The target was a DUF2188 domain-containing protein from Pseudoxanthomonas, possibly just one domain of it. The site was a largely hydrophobic surface where a helix lay against several strands, with polar and charged residues around the rim.

Target sequence: MMTFDLFHAPAQDGLYALSINESPPLHFASRGAALSYAVKLATQRQQQGLDYAINIEGGDGRWRLFEGWRLCA

Starting minibinder, 92 residues: MRKLSSSEISREIQKRFEAPKEIHEKSNGKPSPKEFRRVLRLVRELAEIIRHQRLTSSQRARARLGLLYAYDMAVATGRYKDAEKIQRIIRQ

Here is the predicted structure of the unmutated complex.
Amino acid sequence: MMTFDLFHAPAQDGLYALSINESPPLHFASRGAALSYAVKLATQRQQQGLDYAINIEGGDGRWRLFEGWRLCA
Amino acid sequence: MRKLSSSEISREIQKRFEAPKEIHEKSNGKPSPKEFRRVLRLVRELAEIIRHQRLTSSQRARARLGLLYAYDMAVATGRYKDAEKIQRIIRQ
């Protein structure tokens, strides 16, 4: 399982944090750059038949799971 | 909705992937209300494709990832009910 955590607010200097598997965050110049990186890796995971989860932090402090990897019944 | 060929389905999915991505990039993930209404329209159109067309596994996976940009914009702007609707489409 590969888990992505996209933080809501930019860090210092306007950088956007993306954590993968709870590792120290990677930093990006824009939210779009962070999200596109996650999309790239998630695409690779799907092509290999491997699981992924994407969590997005809201301004309310809650994390919301994107479940794009599960098979539909 | 009229049955589309496989190539037409892929093209229609790609359009609805690219436009929300472009809006996300221009707005840094926080679209105006007008832009977000367009995003939601594209999401609804994609949902109709998913419901009424026979998608390959690759096409379905692409459509689901295409909804991720819309989902992020919904969460980033506090539109949590819209985010839930988008997730329901993914779960179909």

The binder docked mainly through helix 3, flanked by helices 1 and 4. All structures and effects on binding here were computed predictions, not measurements. Each candidate was built on the baseline, the best design up to that point. Residues are the binder's unless labeled as the target's.

## Candidate 1: A61H/R64E/D72W/Q87Y

A61 grazed target Q46, R64 touched target G68, D72 formed a salt bridge with target R31, and Q87 hydrogen-bonded to the target L65 backbone. When these substitutions were modeled, the complex was strongly destabilized. W72 packed against target L6, R31, L35 and I56, but the salt bridge was gone, the binder shifted, and N28 lost its hydrogen bonds. The bulky indole may have been responsible, though it was not isolated.

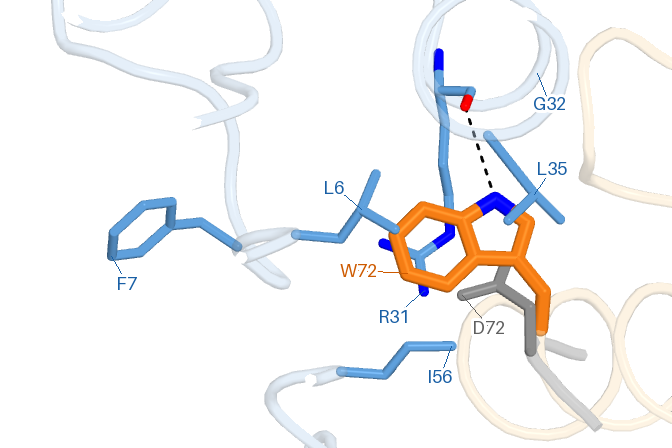
D72W near target L6, R31, L35 and I56, with the old side chain gray, the new one orange and target residues blue. Throughout, dashed lines are the polar contacts of just the one model drawn; only those that persist from model to model count as bonds in the text.

## Candidate 2: I90M

I90, on helix 4, rested against target F66. Methionine there seemed unfavorable to predicted binding. It touched the same ring, so the contacts did not explain the drop.

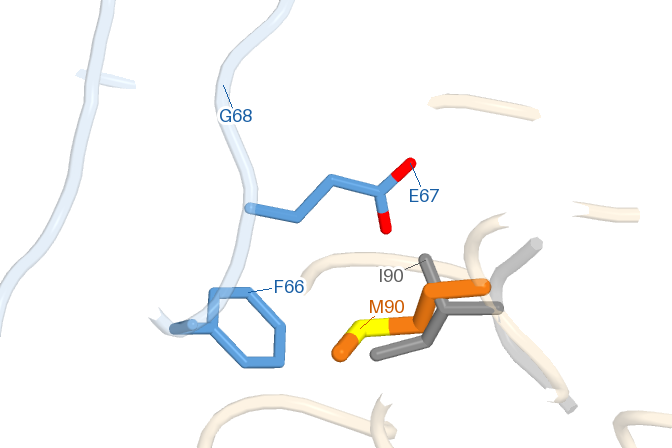
I90M beside target F66, E67 and G68.

## Candidate 3: R64S

R64, on helix 3, lay against target G68. With serine, modeled binding persisted essentially unchanged. S64 hydrogen-bonded to target Y52 and touched target L71, perhaps compensating for what arginine had supplied.

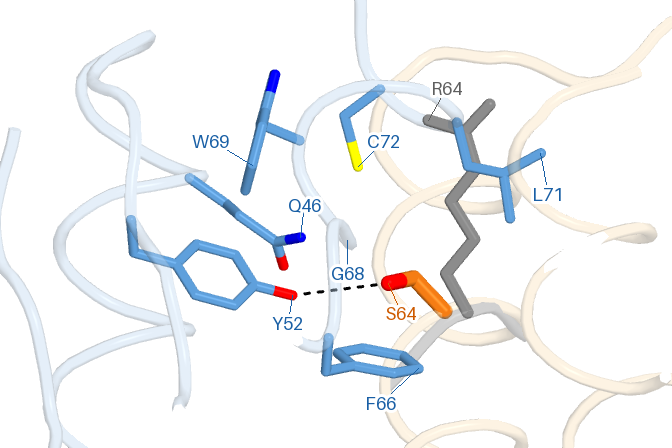
R64S near target Y52, G68 and L71.

## Candidate 4: A61V/L65F/L67T/Q87Y

A61 and L67 brushed target Q46 and F66 respectively, L65 packed on target A42, T43, Q46 and Y52, and Q87 bonded to the target backbone. Predicted engagement by this variant waned. F65 reached target V39 and Y87 kept the backbone bond, but T67 made no steady contact and Y71 lost its hold on target L65. No single substitution could be blamed.

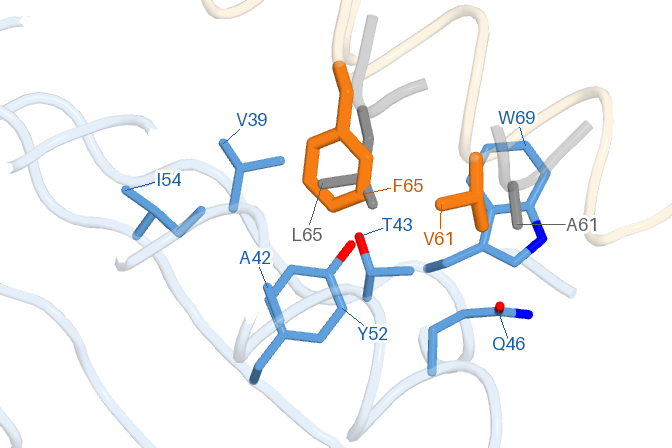
L65F and A61V near target V39, A42, T43, Q46 and Y52.

## Candidate 5: Y80L

Y80, on helix 4, hydrogen-bonded to the backbone of target G59 and D60 and packed on target D60 and R64. Leucine sharply weakened predicted affinity. Shorter and lacking a hydroxyl, it made no steady contact, which suggested that tyrosine anchored this loop through both reach and hydrogen bonding.

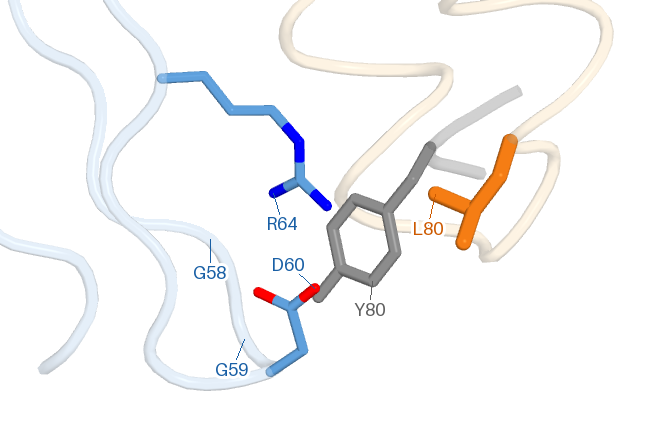
Y80L near target G59, D60 and R64.

## Candidate 6: L65I/L68F

L65 sat against the target helix, while L68 lay among target L35, I54 and F66. Swapping in this pair left a much weaker binder in the model. I65 touched only target V39, and F68 gained target V39 and Y52 but lost target L35. Both stayed hydrophobic, so shape was the likely problem.

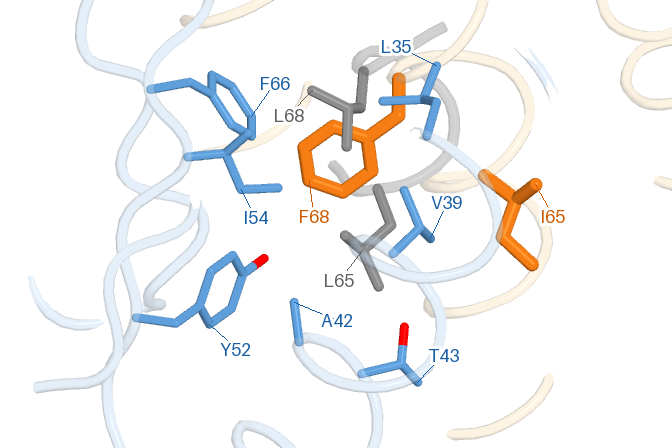
L68F and L65I near target L35, V39, Y52, I54 and F66.

## Candidate 7: R91N

R91, near the C-terminus, formed a salt bridge with target E67. When asparagine was modeled, the complex was greatly destabilized. N91 made no steady contact, L68 left target I54, and Y71 left target L65. In this baseline, the charge pair may have steadied the neighboring packing.

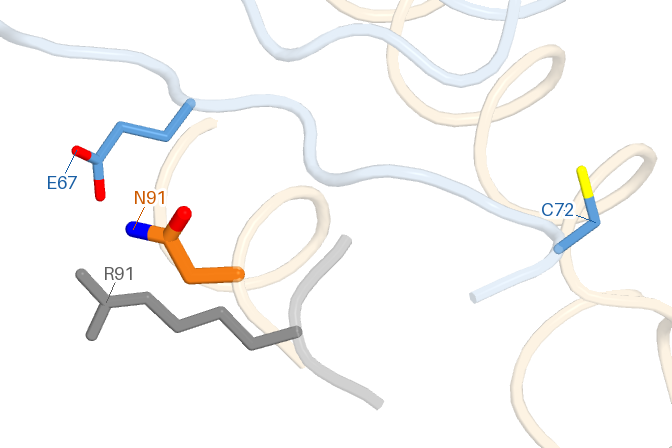
R91N near target E67 and C72.

## Candidate 8: Q14E/V75I

Q14, on helix 1, had no steady target contact, and V75 packed on target I56 and R64. The pair appeared favorable to predicted binding and became the baseline. I75 kept the same partners, while L65 gained target F66 and Y71 gained target R64. The extra carbon plausibly improved the fit against the strands, although an indirect effect of the noncontacting E14 remained possible.

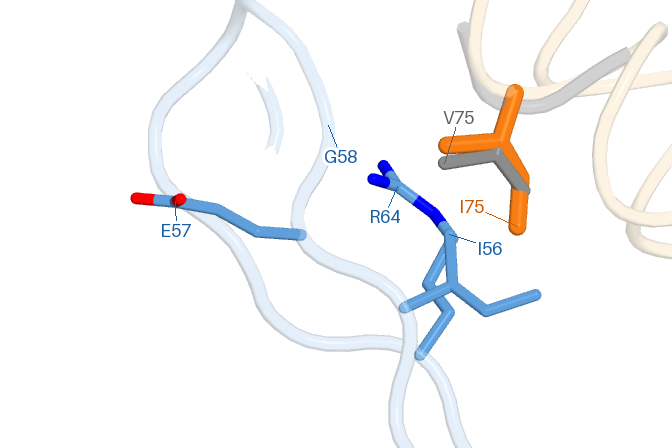
V75I beside target I56 and R64.

## Candidate 9: F17L/R62L/L67F/Q87S

F17 packed on target V39, R62 skimmed target T43 and Q46, L67 brushed target F66, and Q87 bonded to the target L65 backbone. With these substitutions, modeled binding weakened. F67 packed on target F66, but L17 and L62 made no steady contact and S87 lost the bond. Those shorter side chains probably gave up more than the new ring added.

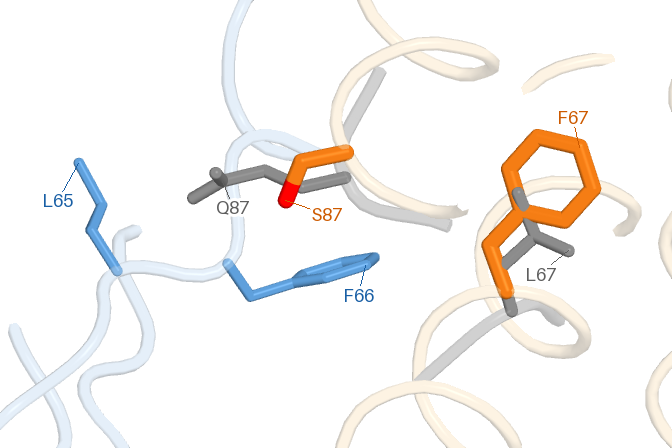
Q87S and L67F near target L65 and F66.

## Candidate 10: K21S/R62L/Y71F/D72E

K21 and R62 only grazed the target helix, Y71 lay on the strands and bonded to the target L65 backbone, and D72 paired with target R31. Computed engagement declined. E72 kept the salt bridge and F71 kept the packing, but hydrogen bonds from position 71 and from Y69 to target S36 disappeared. These losses may have contributed.

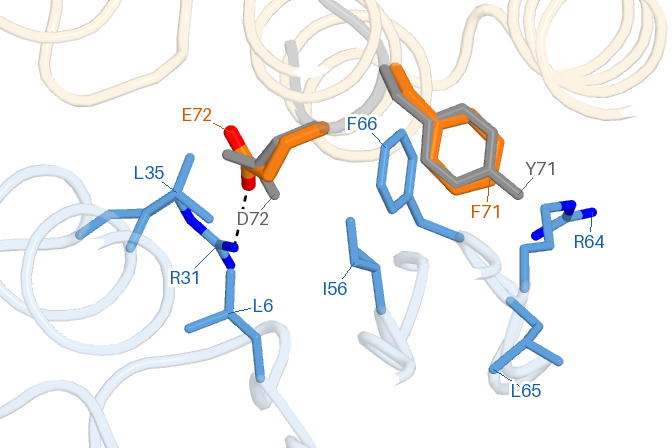
Y71F and D72E near target R31, I56, L65 and F66.

## Candidate 11: L65F

In this baseline, L65 touched target V39, T43 and F66. Phenylalanine improved predicted affinity and was carried forward. It kept those partners and added target A42 and Y52, while R64 gained a bond to the target E67 backbone. The ring apparently filled the space between helix and strands more completely. Candidate 4's loss therefore probably reflected its other substitutions or its earlier baseline.

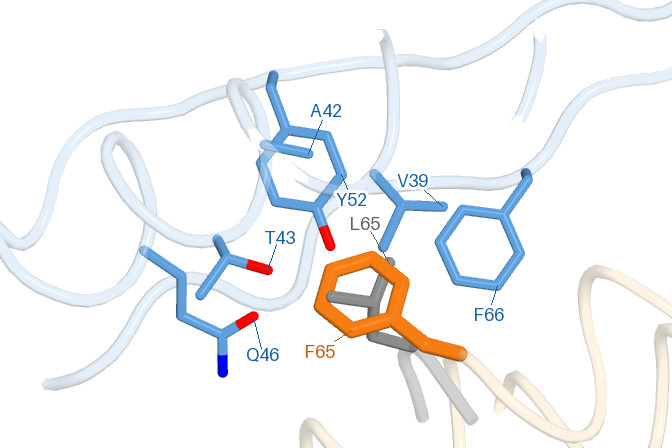
L65F among target V39, A42, T43, Y52 and F66.

## Candidate 12: Y71M/R91N

Y71 contacted target I56, R64, L65 and F66, and R91 paired with target E67. Swapping in both left an about equally good binder in the model. Neither new residue made steady contact, but R60 and R64 picked up target W69, and L68 regained target I54. That repacking may have compensated. Compared with candidate 7, the cost of R91N appeared to depend on context.

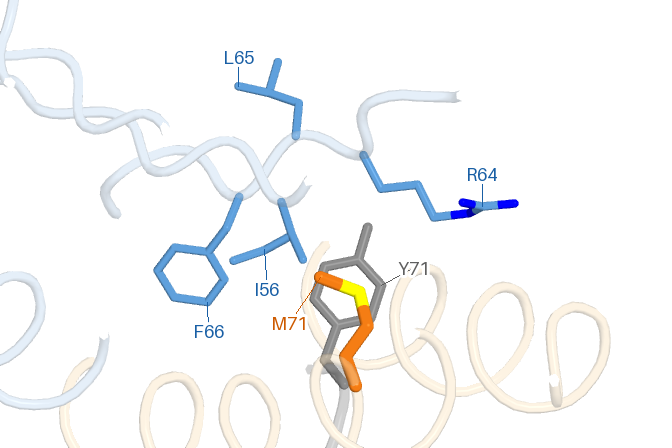
Y71M near target I56, R64, L65 and F66.

## Candidate 13: H24F/R64Y

H24 packed on target R31 and L35, while R64 touched target F66 and bonded to the target E67 backbone. When the pair was modeled, the complex was severely destabilized. F24 added target G32, but Y64 traded arginine's contacts for target L71. F65 and L68 also lost target F66 and L35 respectively, suggesting disturbed central packing.

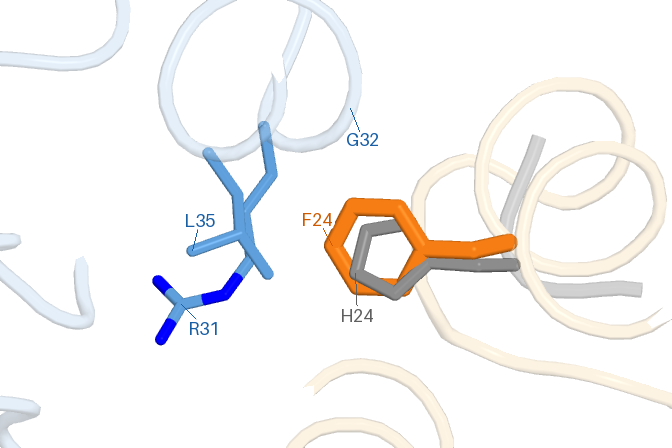
H24F beside target R31, G32 and L35.

## Candidate 14: P20A/A76Q/E84D/R91D

P20 and E84 made no steady contact, A76 barely reached target H8 and R31, and R91 paired with target E67. The set seemed favorable to predicted binding and became the baseline. Q76 packed on target R31 and hydrogen-bonded to target H8 and the target E57 backbone. As the only new residue in steady contact, it was the likeliest contributor, though never tested alone. The gain came despite losing the R91 salt bridge and Y71's backbone bond.

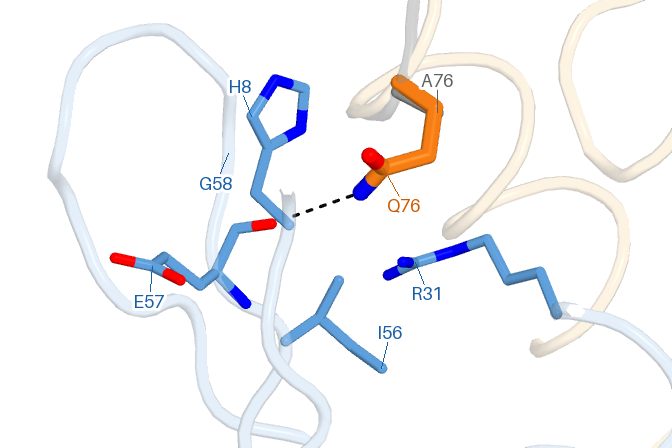
A76Q near target H8, R31 and E57.

## Candidate 15: K21R

K21, on helix 1, lightly touched target S36. With arginine, modeled binding held about steady. R21 also just grazed that serine, as might be expected of a conservative substitution at the edge.

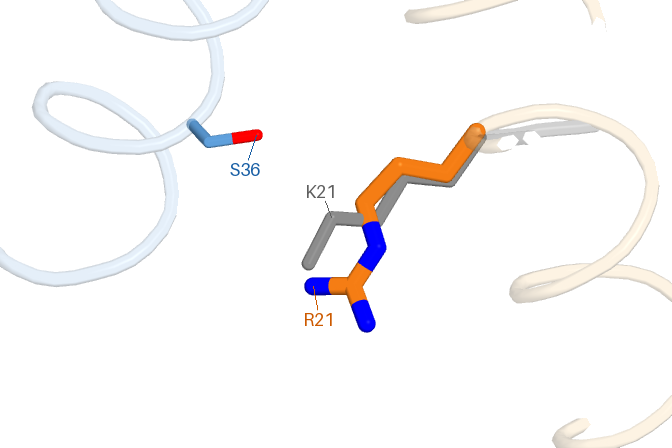
K21R near target S36.

## Candidate 16: F65G/L68S/Q87M/D91Q

F65 and L68 filled the hydrophobic center, Q87 bonded to the target L65 backbone, and D91 had no steady partner. Predicted engagement fell steeply. G65 and Q91 made no steady contact, S68 kept only target F66, M87 lost the bond, and the binder shifted. Stripping out the central side chains was the probable cause, and glycine also tends to destabilize helices.

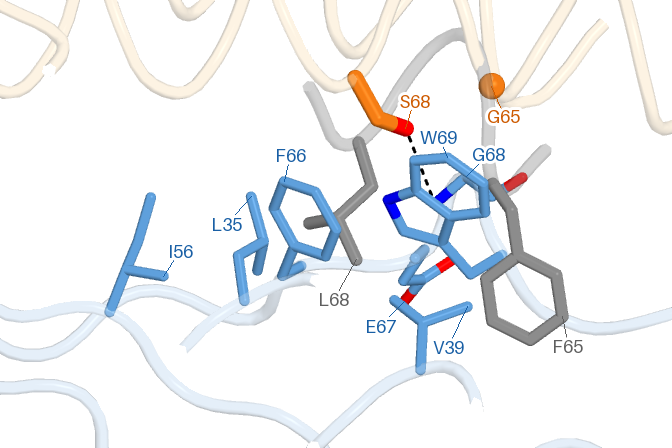
L68S and F65G near target L35, V39, I56 and F66.

## Candidate 17: K21L/R64Y

K21 grazed target S36, and R64 contacted target F66 and the target E67 backbone. The pair weakened predicted affinity. L21 still only brushed the serine, while Y64 again moved to target L71 and Q87 lost its backbone bond. Tyrosine at 64 was shared with candidate 13, making it the stronger suspect.

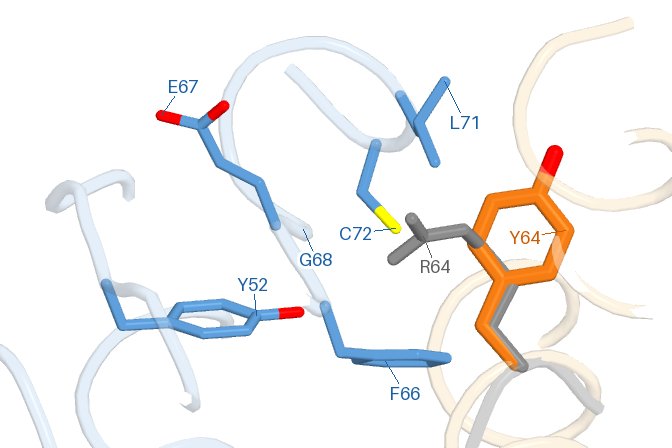
R64Y near target F66, E67 and L71.

## Candidate 18: Y69E/D91E

Y69 packed on target L35 and V39 and hydrogen-bonded to target S36, while D91 had no steady contact. Swapping in two glutamates left a weaker binder in the model. E69 retained only target L35, and E91 stayed unengaged. A carboxylate was probably a poor replacement for a ring covering hydrophobic surface.

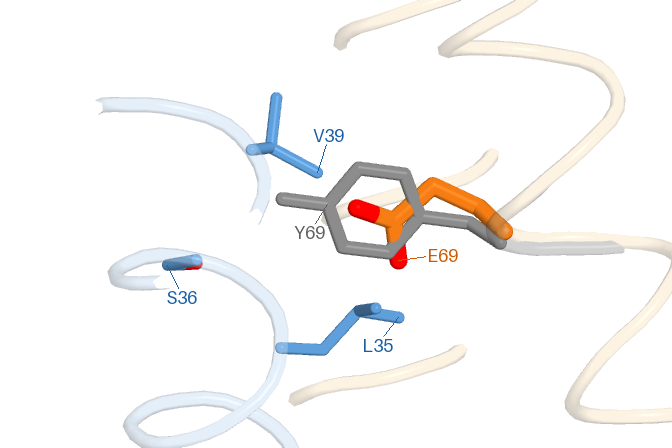
Y69E beside target L35, S36 and V39.

## What the predictions favored

The best design was candidate 14, which carried Q14E/P20A/L65F/V75I/A76Q/E84D/R91D. It was predicted to bind far better than the starting design, with a confidently modeled interface.

Final sequence: MRKLSSSEISREIEKRFEAAKEIHEKSNGKPSPKEFRRVLRLVRELAEIIRHQRLTSSQRARARFGLLYAYDMAIQTGRYKDADKIQRIIDQ

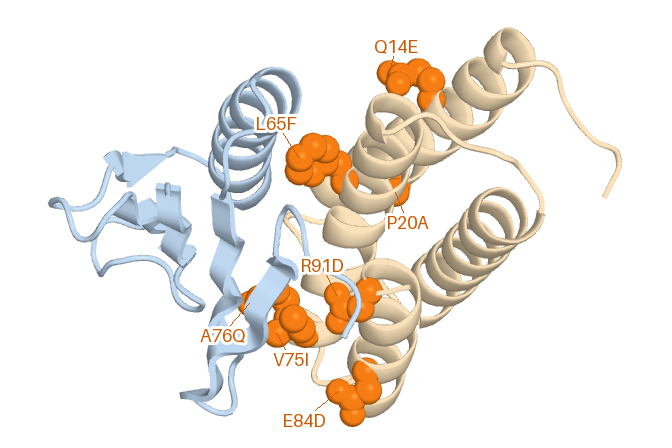
The final complex, with the target pale blue, the binder pale orange and side chains that differ from the start as orange spheres.

The predictions favored a well-fitted hydrophobic center on helix 3: phenylalanine at 65 between target V39, A42, T43, Y52 and F66, leucine at 68, and tyrosine at 69 over target L35 and V39. Isoleucine at 75 against target I56 and at 90 against target F66 extended that surface.

Around it, they favored polar side chains that reached specific partners: D72 to target R31, Q76 to target H8 and the target E57 backbone, Y80 to the target D60 loop, and Q87 to the target L65 backbone. H24 and N28 held the edge near target R31. Position 21 tolerated arginine, while Y71 and R91 were dispensable in some contexts.

The clearest things to avoid were leucine at 80, methionine at 90, and asparagine at 91 in the starting design. With less certainty, because they came in combinations, the predictions also disfavored tiny residues at 65 and 68, isoleucine at 65 with phenylalanine at 68, tyrosine at 64, glutamate at 69 and tryptophan at 72.